# Reading a minibinder's interface with a Trichuris zinc-binding protein

The target is a CXXC motif-containing zinc-binding protein from Trichuris, and the sequence used here may be a single domain of it.

Target: MPKFALELKFTCENLRELSPSYPCFRWLLKLKCTGCGEMTDKWQYIIEEEKFEIPSSRGQANFLCKCKLCGEQSSVDIIKNSTRSYKTDLTQMWQRMVVFDCRGMEPIDYNPDGGWTVVSSKSNATYEYISLDENEWLEYDEEGRVQLSIGSVEHRFVRV

The site spans strands and loops. The target's Arg26, Gly114, Gly115 and Tyr129 lie toward one end, Tyr45, Ile47 and Glu50 in the middle, and Cys65 to Lys68 toward the other end. A 63-residue minibinder meets this surface mainly through its second helix and neighboring loops.

Starting binder: QREELEEILRLLLYILYYDFGIKIPVPDFKNDDTMKRFIKYMYGYLLSVQDREERQNDYYFFN

In silico complex, binder last:
Amino acid sequence: MPKFALELKFTCENLRELSPSYPCFRWLLKLKCTGCGEMTDKWQYIIEEEKFEIPSSRGQANFLCKCKLCGEQSSVDIIKNSTRSYKTDLTQMWQRMVVFDCRGMEPIDYNPDGGWTVVSSKSNATYEYISLDENEWLEYDEEGRVQLSIGSVEHRFVRV
Amino acid sequence: QREELEEILRLLLYILYYDFGIKIPVPDFKNDDTMKRFIKYMYGYLLSVQDREERQNDYYFFN
Repeated sequence: MPKFALELKFTCENLRELSPSYPCFRWLLKLKCTGCGEMTDKWQYIIEEEKFEIPSSRGQANFLCKCKLCGEQSSVDIIKNSTRSYKTDLTQMWQRMVVFDCRGMEPIDYNPDGGWTVVSSKSNATYEYISLDENEWLEYDEEGRVQLSIGSVEHRFVRV
Repeated sequence: QREELEEILRLLLYILYYDFGIKIPVPDFKNDDTMKRFIKYMYGYLLSVQDREERQNDYYFFN
């Protein structure tokens, strides 16, 4: 059963934390049906707190769909305890952020969207649920007298 | 205004709960800017849930 790790590479400055905000952090994916190759045109929200009953099964998943073209029943589930913070001392390095168990579909695109927590490396200033609308974020930390930044975000999927 | 933000948040959470059965724990907000960001983030979630329910007989998101 194929598992895909989402790896991210952030360019960041003056941060000692970069992590998902809870509750309700969402991973935005575009997915491709492995049966017929149809792709979603909208971003699909994968949220660890959401549980859906898998048809004809005792199991649950964080996302369910059935391809209207080929009829393939598909699911995406976040591997328990696979979500990570980004190590900001290793800026500009690929780091595994989460692992998906994908059945009937595979991830083909990712949107960092928002909902991130950052903490200044120069103070206790904390910013929760920040947006990465243009793959960037800037804020001035008055206490630490530094600019905080995320300058870019890149993504890739790695089969594991 | 804090009171206005609290009213907007309360309405969003009410809709999620009563219309969709989704209960969101409310964080302890340290400042109004964090509350504004949370409200915006939850509004995006509400829109996603509404889109999903428009397709309630299908689990597909292929258009």

All structures and effects on binding described here come from a prediction model, not from experiments. Each trial modifies the current lead, the best design up to that point, and is compared with it.

## Helix 2 beside the target's Arg26 and Tyr129

Trial 1 puts isoleucine in place of the binder's Tyr41 and ranks far worse. The tyrosine lies against the target's Phe25, Arg26, Gly114, Gly115 and Tyr129, with hydrogen bonds to the backbone of Arg26 and Gly114. The variant has no reliable placement. A short, branched side chain probably cannot stand in for a flat ring tipped with a hydroxyl.

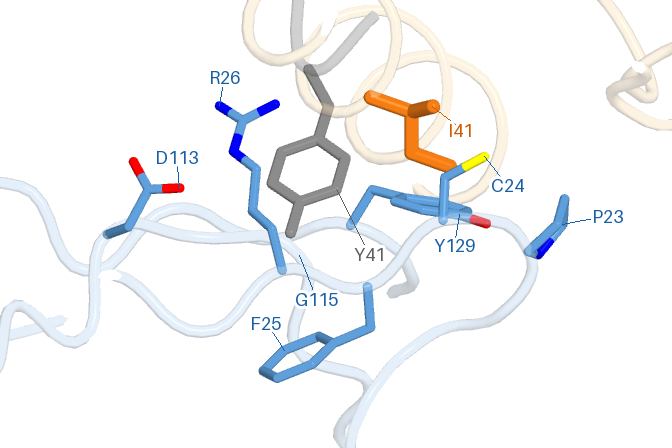
Isoleucine (new, orange) in place of Tyr41 (old, gray), overlaid on the earlier pose near the target's Phe25, Arg26 and Tyr129 (blue). Only one of the repeated predictions is pictured each time, with dashes for its possible hydrogen bonds; only those that persist from model to model count as bonds in the text.

Trial 2 combines glutamate in place of the binder's Tyr41 with isoleucine in place of its Tyr45, and the calculation strongly disfavors the pair. The binder shifts. Glu41 forms a salt bridge with the target's Arg26 and hydrogen-bonds to the Gly115 backbone, but misses Phe25 and Gly114. Position 45 leaves the target's Ile47 and Glu50 for Cys24 and Arg26. The new charge pair apparently cannot offset these losses, though the replacements' effects are inseparable.

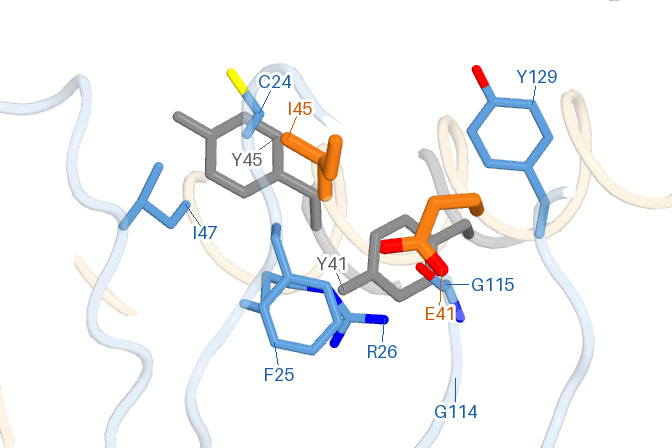
Glutamate at 41 and isoleucine at 45, with the target's Cys24, Arg26, Gly115 and Tyr129.

In trial 3, histidine in place of the binder's Arg37 is expected to reduce affinity. Arginine hydrogen-bonds to the backbone of the target's Glu128 and rests along Tyr129 and Ile130. Histidine meets only Ser131, and the binder moves, losing Tyr41's bond to the target's Gly114. The shorter side chain probably lacks the necessary reach.

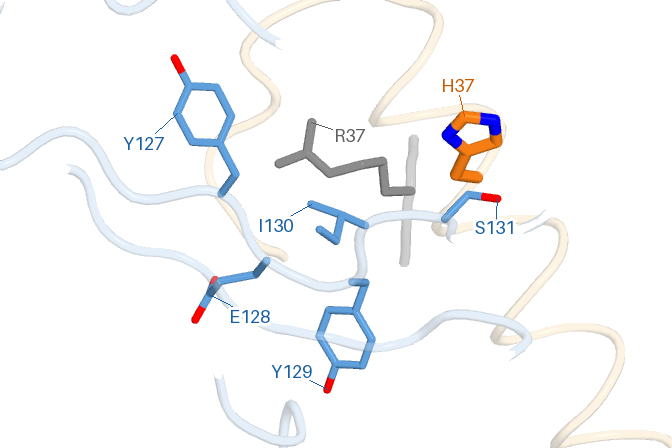
Histidine in place of Arg37, beside the target's Tyr127 to Ser131.

## The middle of helix 2

Trial 4, with leucine in place of the binder's Tyr45, ranks better. The tyrosine touched the target's Ile47 and hydrogen-bonded to Glu50. Leucine gives up that bond and nestles against Ile47 and the target's own Tyr45. Meanwhile, the binder's Arg52 trades the target's Phe52 for Phe63 and gains a hydrogen bond to the Tyr45 backbone. A smaller side chain may let the helix seat more favorably. This design becomes the current lead.

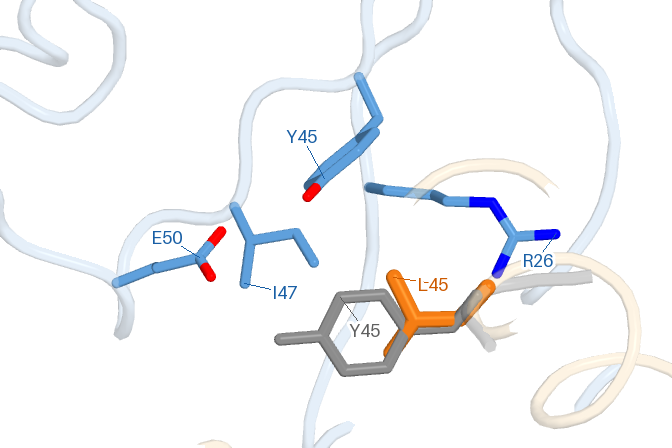
Leucine in place of the binder's Tyr45, near the target's Tyr45, Ile47 and Glu50.

Trial 5 tries lysine in place of the binder's Gly44, which is predicted to be harmful. Glycine only grazes the target's Arg26, whereas lysine makes salt bridges with Asp113 and Asp133. However, the binder's Tyr41 loses the target's Phe25, and its Arg52 loses Phe63. Those disturbances may outweigh the bridges, which often contribute little when exposed to water.

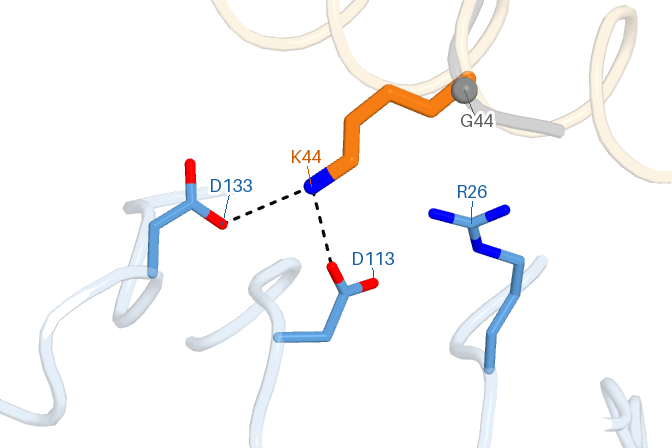
Lysine in place of Gly44, with the target's Arg26, Asp113 and Asp133.

Lysine in place of the binder's Gly44 returns in trial 6, alongside tyrosine in place of Gln56, and the combination ranks worse. Lysine reaches the same aspartates but also approaches the target's positively charged Arg26. Tyr56 brushes the target's Lys68, where glutamine had no stable partner. The binder shifts, and its Arg52 loses its hydrogen bonding to the target's Tyr45, a plausible cost.

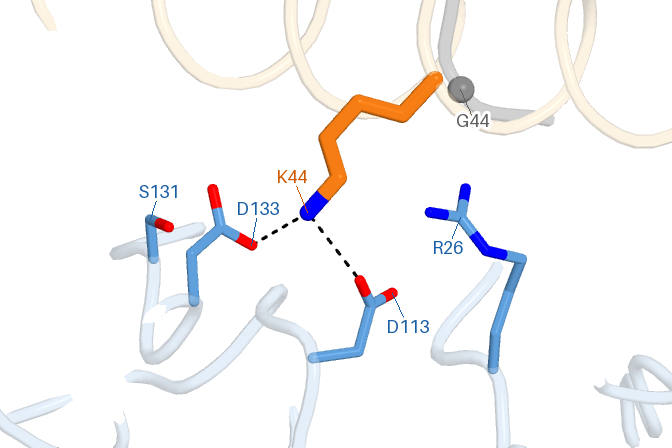
Lysine at 44, amid the target's Arg26, Asp113, Ser131 and Asp133.

Trial 7 places histidine at the binder's position 45, in place of leucine, and is disfavored by the calculation. Histidine keeps leucine's partners, the target's Tyr45 and Ile47, while adding contact with Arg26 and a hydrogen bond to Glu50. Elsewhere, the binder's Tyr41 loses a backbone hydrogen bond to the target's Arg26, and its Arg55 loses a salt bridge with Asp41. As with the original tyrosine, a ring here may compromise the helix's fit.

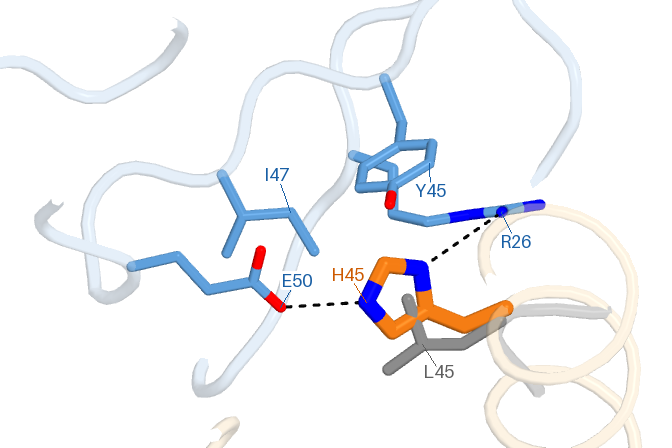
Histidine in place of Leu45, near the target's Arg26, Tyr45, Ile47 and Glu50.

## Flanking contacts and the center of the site

In trial 8, tyrosine in place of the binder's Phe38 ranks worse. Either ring leans on the target's Tyr129, and the added hydroxyl finds no target partner. The binder's distant Arg52 loses its bond to the backbone of the target's Tyr45, but the local contacts do not explain the result.

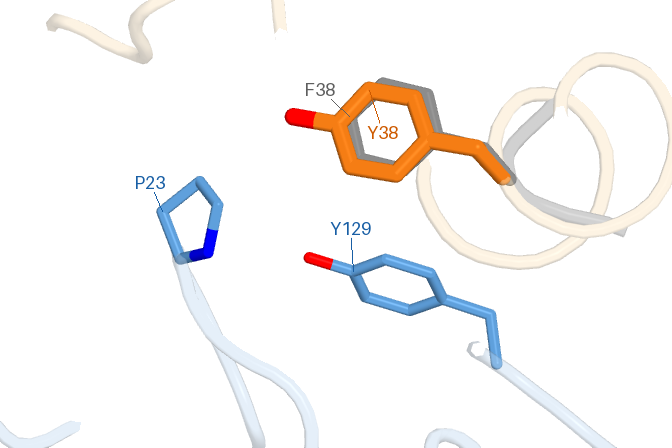
Tyrosine in place of Phe38, with the target's Pro23 and Tyr129.

Trial 9 introduces tyrosine in place of Ile22, in a binder loop, and predicted affinity falls. Isoleucine scarcely reaches the target's Glu50, while tyrosine presses against it and forms a hydrogen bond. The binder moves, separating its Leu45 from the target's Ile47, and its Val49 from the target's Tyr45. A peripheral bond seems to come at the expense of central packing.

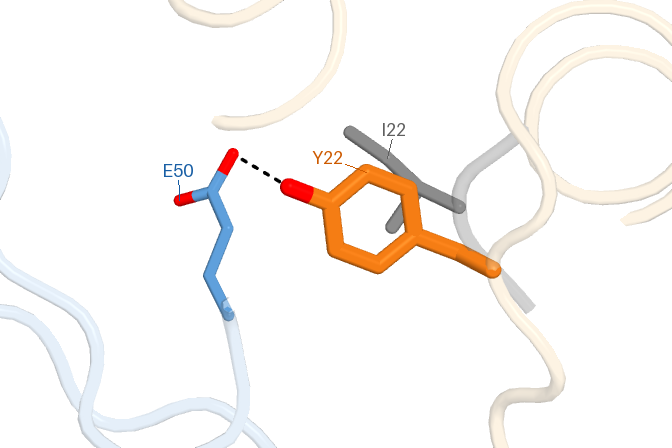
Tyrosine in place of Ile22, next to the target's Glu50.

Methionine in place of the binder's Tyr41, in trial 10, is predicted to be very harmful. Of tyrosine's partners, only the target's Tyr129 remains, and this position's hydrogen bonds disappear. The binder shifts, pulling its Arg52 from the target's Phe63 and Tyr45 backbone. Together with the isoleucine and glutamate variants, this suggests that neither greasiness nor polarity alone substitutes for tyrosine.

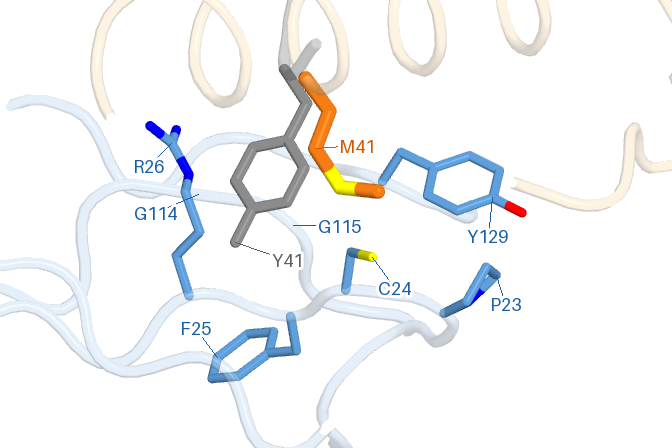
Methionine in place of Tyr41, among the target's Phe25, Arg26, Gly114, Gly115 and Tyr129.

Trial 11 pairs leucine in place of the binder's Ser48 with alanine in place of Val49, and is expected to enhance affinity. Serine touched only the target's Tyr45, while leucine also covers Arg26 and Leu28. Alanine preserves valine's contact with that tyrosine, which the binder's Ile22 now joins. Broader nonpolar packing plausibly outweighs a lost salt bridge between the binder's Asp51 and the target's Lys42, although neither replacement can be credited alone. Both join Leu45 in the current lead.

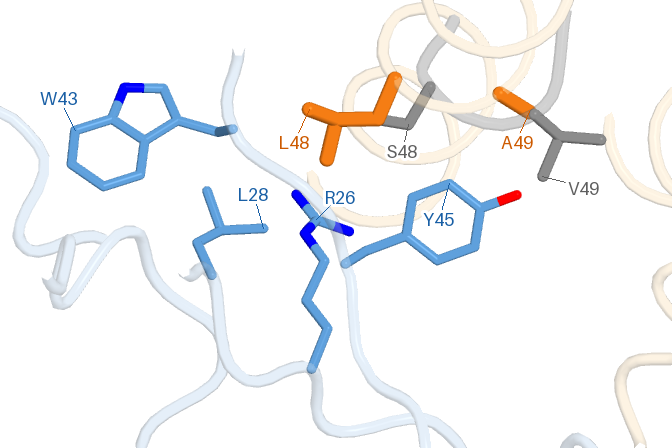
Leucine at 48 and alanine at 49, facing the target's Arg26, Leu28, Trp43 and Tyr45.

## Along helix 2 and into the binder's tail

Trial 12 tests lysine in place of the binder's Gly44 with leucine in place of Tyr59, and ranks about the same. Lysine again bridges to the target's Asp113 and Asp133, and lies against Arg26. Position 59 exchanges contact with the target's Asp41 for a glancing one with Lys68. The bridges still bring no net gain. Either the new lead or the second replacement could explain why there is no penalty this time.

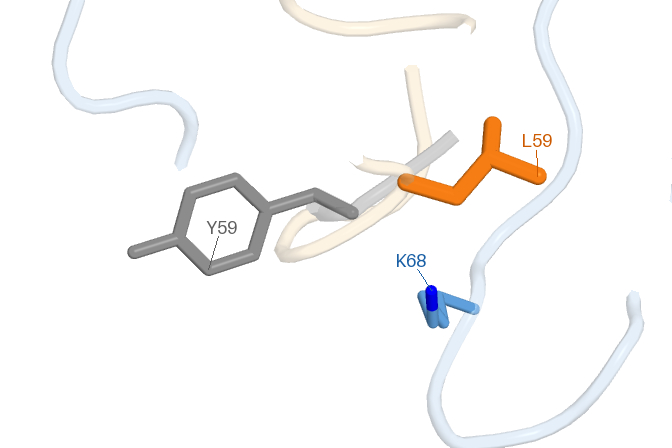
Leucine in place of Tyr59 near the target's Lys68, with the old binder overlaid on the new pose.

In trial 13, phenylalanine in place of the binder's Pro27 and lysine in place of Arg37 are heavily disfavored by the calculation. Proline sat against the target's Pro23, while arginine ran along Tyr127, Tyr129 and Ile130 and bonded to the Glu128 backbone. The variant cannot be positioned with confidence. Losing proline's loop rigidity could be responsible, as could losing arginine's flat, hydrogen-bonding tip, since lysine preserves the charge but not the shape.

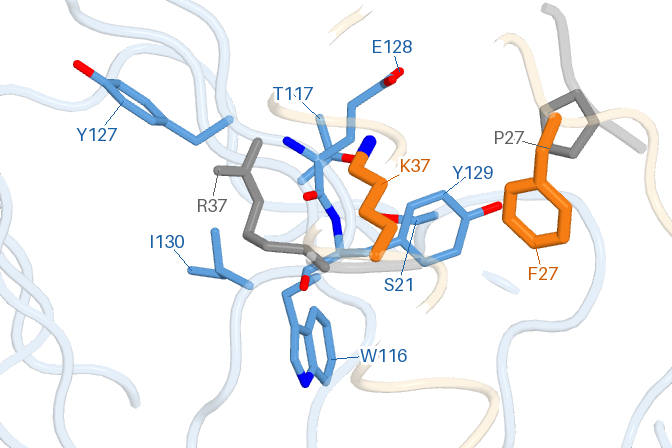
Lysine at 37 and phenylalanine at 27, overlaid on the earlier pose beside the target's Trp116 and Tyr127 to Ile130.

Trial 14 brings serine in place of Arg10, on the binder's first helix, and tyrosine in place of Gln56, at the end of its second. Together they are predicted to be harmless. Neither original residue has a lasting target contact. Serine gains none and tyrosine merely skims the target's Asp41, so probably little is at stake. The current lead stays unchanged.

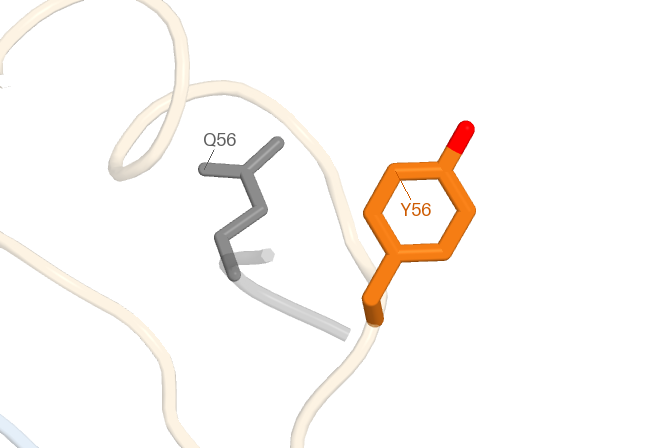
Tyrosine in place of Gln56, with the old binder overlaid on the new pose and no target residue near enough to draw.

Trial 15 isolates tyrosine in place of the binder's Gln56, and the ranking is essentially unchanged. Neither side chain engages the target consistently. The binder's Leu48 picks up the target's Trp43, as in the previous trial, without evident benefit. A large ring presumably offers little without a surface to cover.

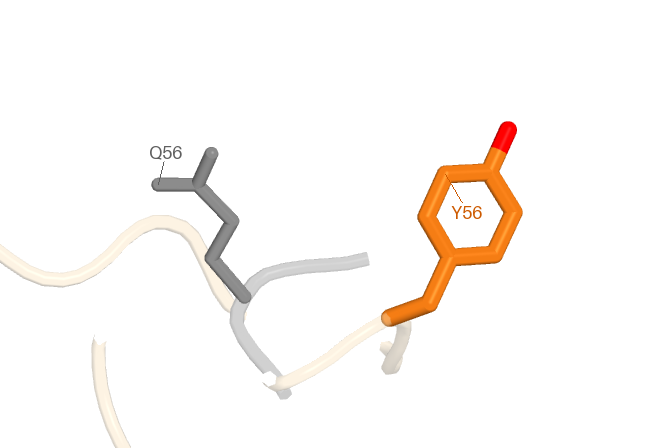
Tyrosine at 56, with the old binder overlaid on the new pose and no target residue within drawing range.

Trial 16 couples tyrosine in place of the binder's Phe38 with glycine in place of Asn57, leaving expected affinity about level. The ring at 38 still meets the target's Tyr129. Position 57 loses its backbone hydrogen bond to the target's Lys68, while the binder's Gln56 gains a bond to Gln44. Tyr38 ranked worse by itself on the earlier lead, so its effect seems to depend on context.

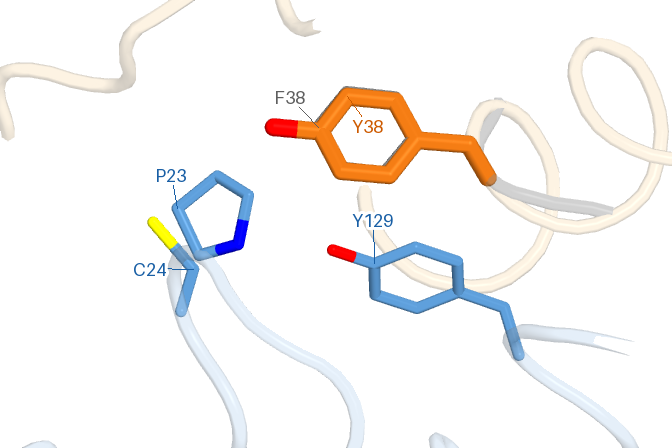
Tyrosine in place of Phe38, near the target's Pro23, Cys24 and Tyr129.

With isoleucine in place of the binder's Arg52 and glutamine in place of Tyr60, trial 17 ranks much worse. Arginine hydrogen-bonded to the target's Gln44 and Tyr45 backbone while lying against Tyr45 and Phe63, and the tyrosine rested on Lys66. No dependable arrangement emerges for the variant. Isoleucine cannot make arginine's side-chain hydrogen bonds, and Tyr60's contact lapses harmlessly in other trials, so Arg52 is the likelier loss, though this is not isolated.

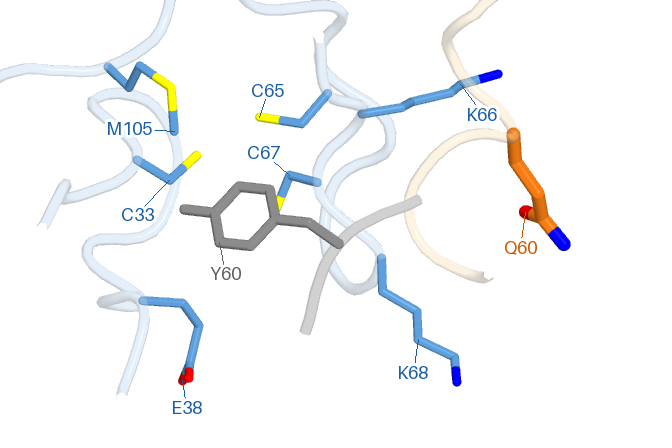
Glutamine in place of Tyr60, overlaid on the earlier pose near the target's Glu38 and Cys65 to Lys68.

In trial 18, glutamate in place of the binder's Leu45 and tyrosine in place of Asn57 are neither favored nor disfavored. Glutamate retains contact with the target's Tyr45 and Ile47, despite sitting near the like-charged Glu50. Position 57 again loses its backbone bond to the target's Lys68, while the binder's Asp51 regains its salt bridge with Lys42. Size and shape may matter more than hydrophobicity at 45, although the paired replacement clouds that reading.

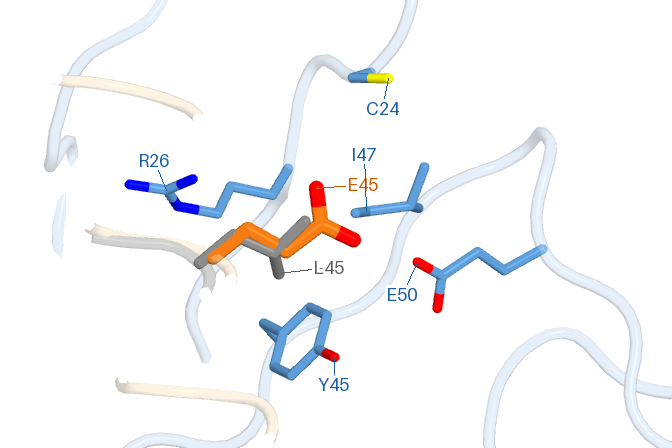
Glutamate in place of Leu45, with the target's Arg26, Tyr45, Ile47 and Glu50.

Trial 19 uses glutamate in place of the binder's Arg10 and lysine in place of Phe61, a pair predicted to be harmless. Position 10 remains out of contact. In the current lead, phenylalanine only brushes the target's Leu64, Cys65 and Lys66, and lysine finds no regular partner. The binder shifts, and its Asn57 and Tyr60 release the target's Lys68 and Lys66, suggesting that these tail contacts contribute little.

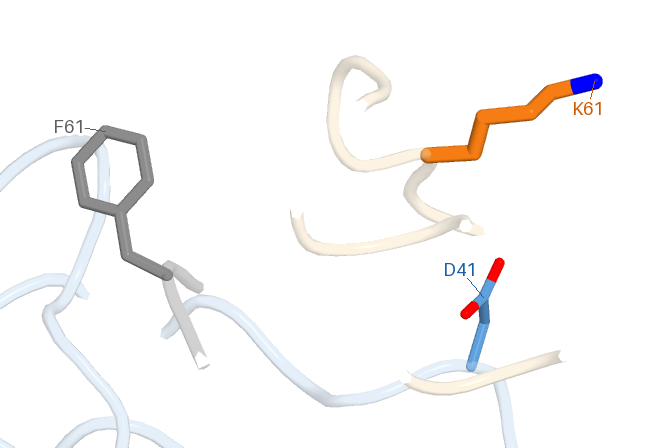
Lysine in place of Phe61 near the target's Asp41, with the old binder overlaid on the new pose.

## The whole interface

The best design overall comes from trial 11, carrying leucine in place of Tyr45, leucine in place of Ser48 and alanine in place of Val49. It ranks better than the start, and its interface is predicted with confidence.

Final binder: QREELEEILRLLLYILYYDFGIKIPVPDFKNDDTMKRFIKYMYGLLLLAQDREERQNDYYFFN

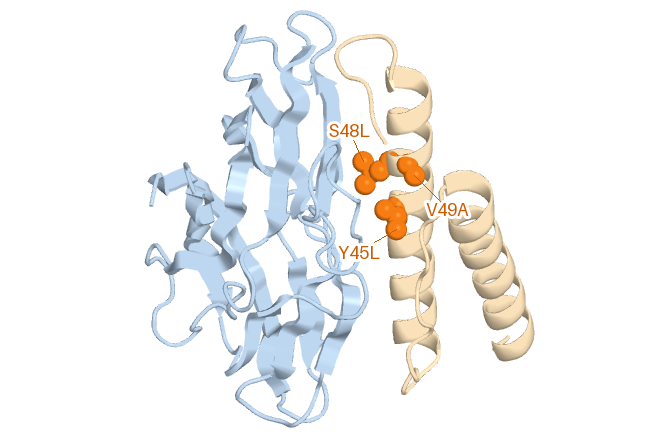
The whole final complex, with the target pale blue, the binder pale orange and side chains that differ from the start as orange spheres.

The predictions favor a binder whose second helix carries the interface. They most clearly favor tyrosine at 41, whose ring and hydrogen bonds fit among the target's Phe25, Arg26, Gly114 and Tyr129. Arginine is preferred at 37, along the target's Tyr127 to Ile130, and probably at 52, beside Gln44, Tyr45 and Phe63. Phenylalanine is the safer choice at 38.

In the center, the calculation favors compact packing around the target's Tyr45, with leucine rather than a ring at binder position 45, and leucine at 48 paired with alanine at 49. Binder positions 10, 56, 57, 59 and 61 appear more tolerant, though mostly tested in pairs. The predictions advise against replacing Tyr41 or shortening Arg37, and against adding polar contacts, such as those from lysine at 44 or tyrosine at 22, when they disturb the packing of the helix.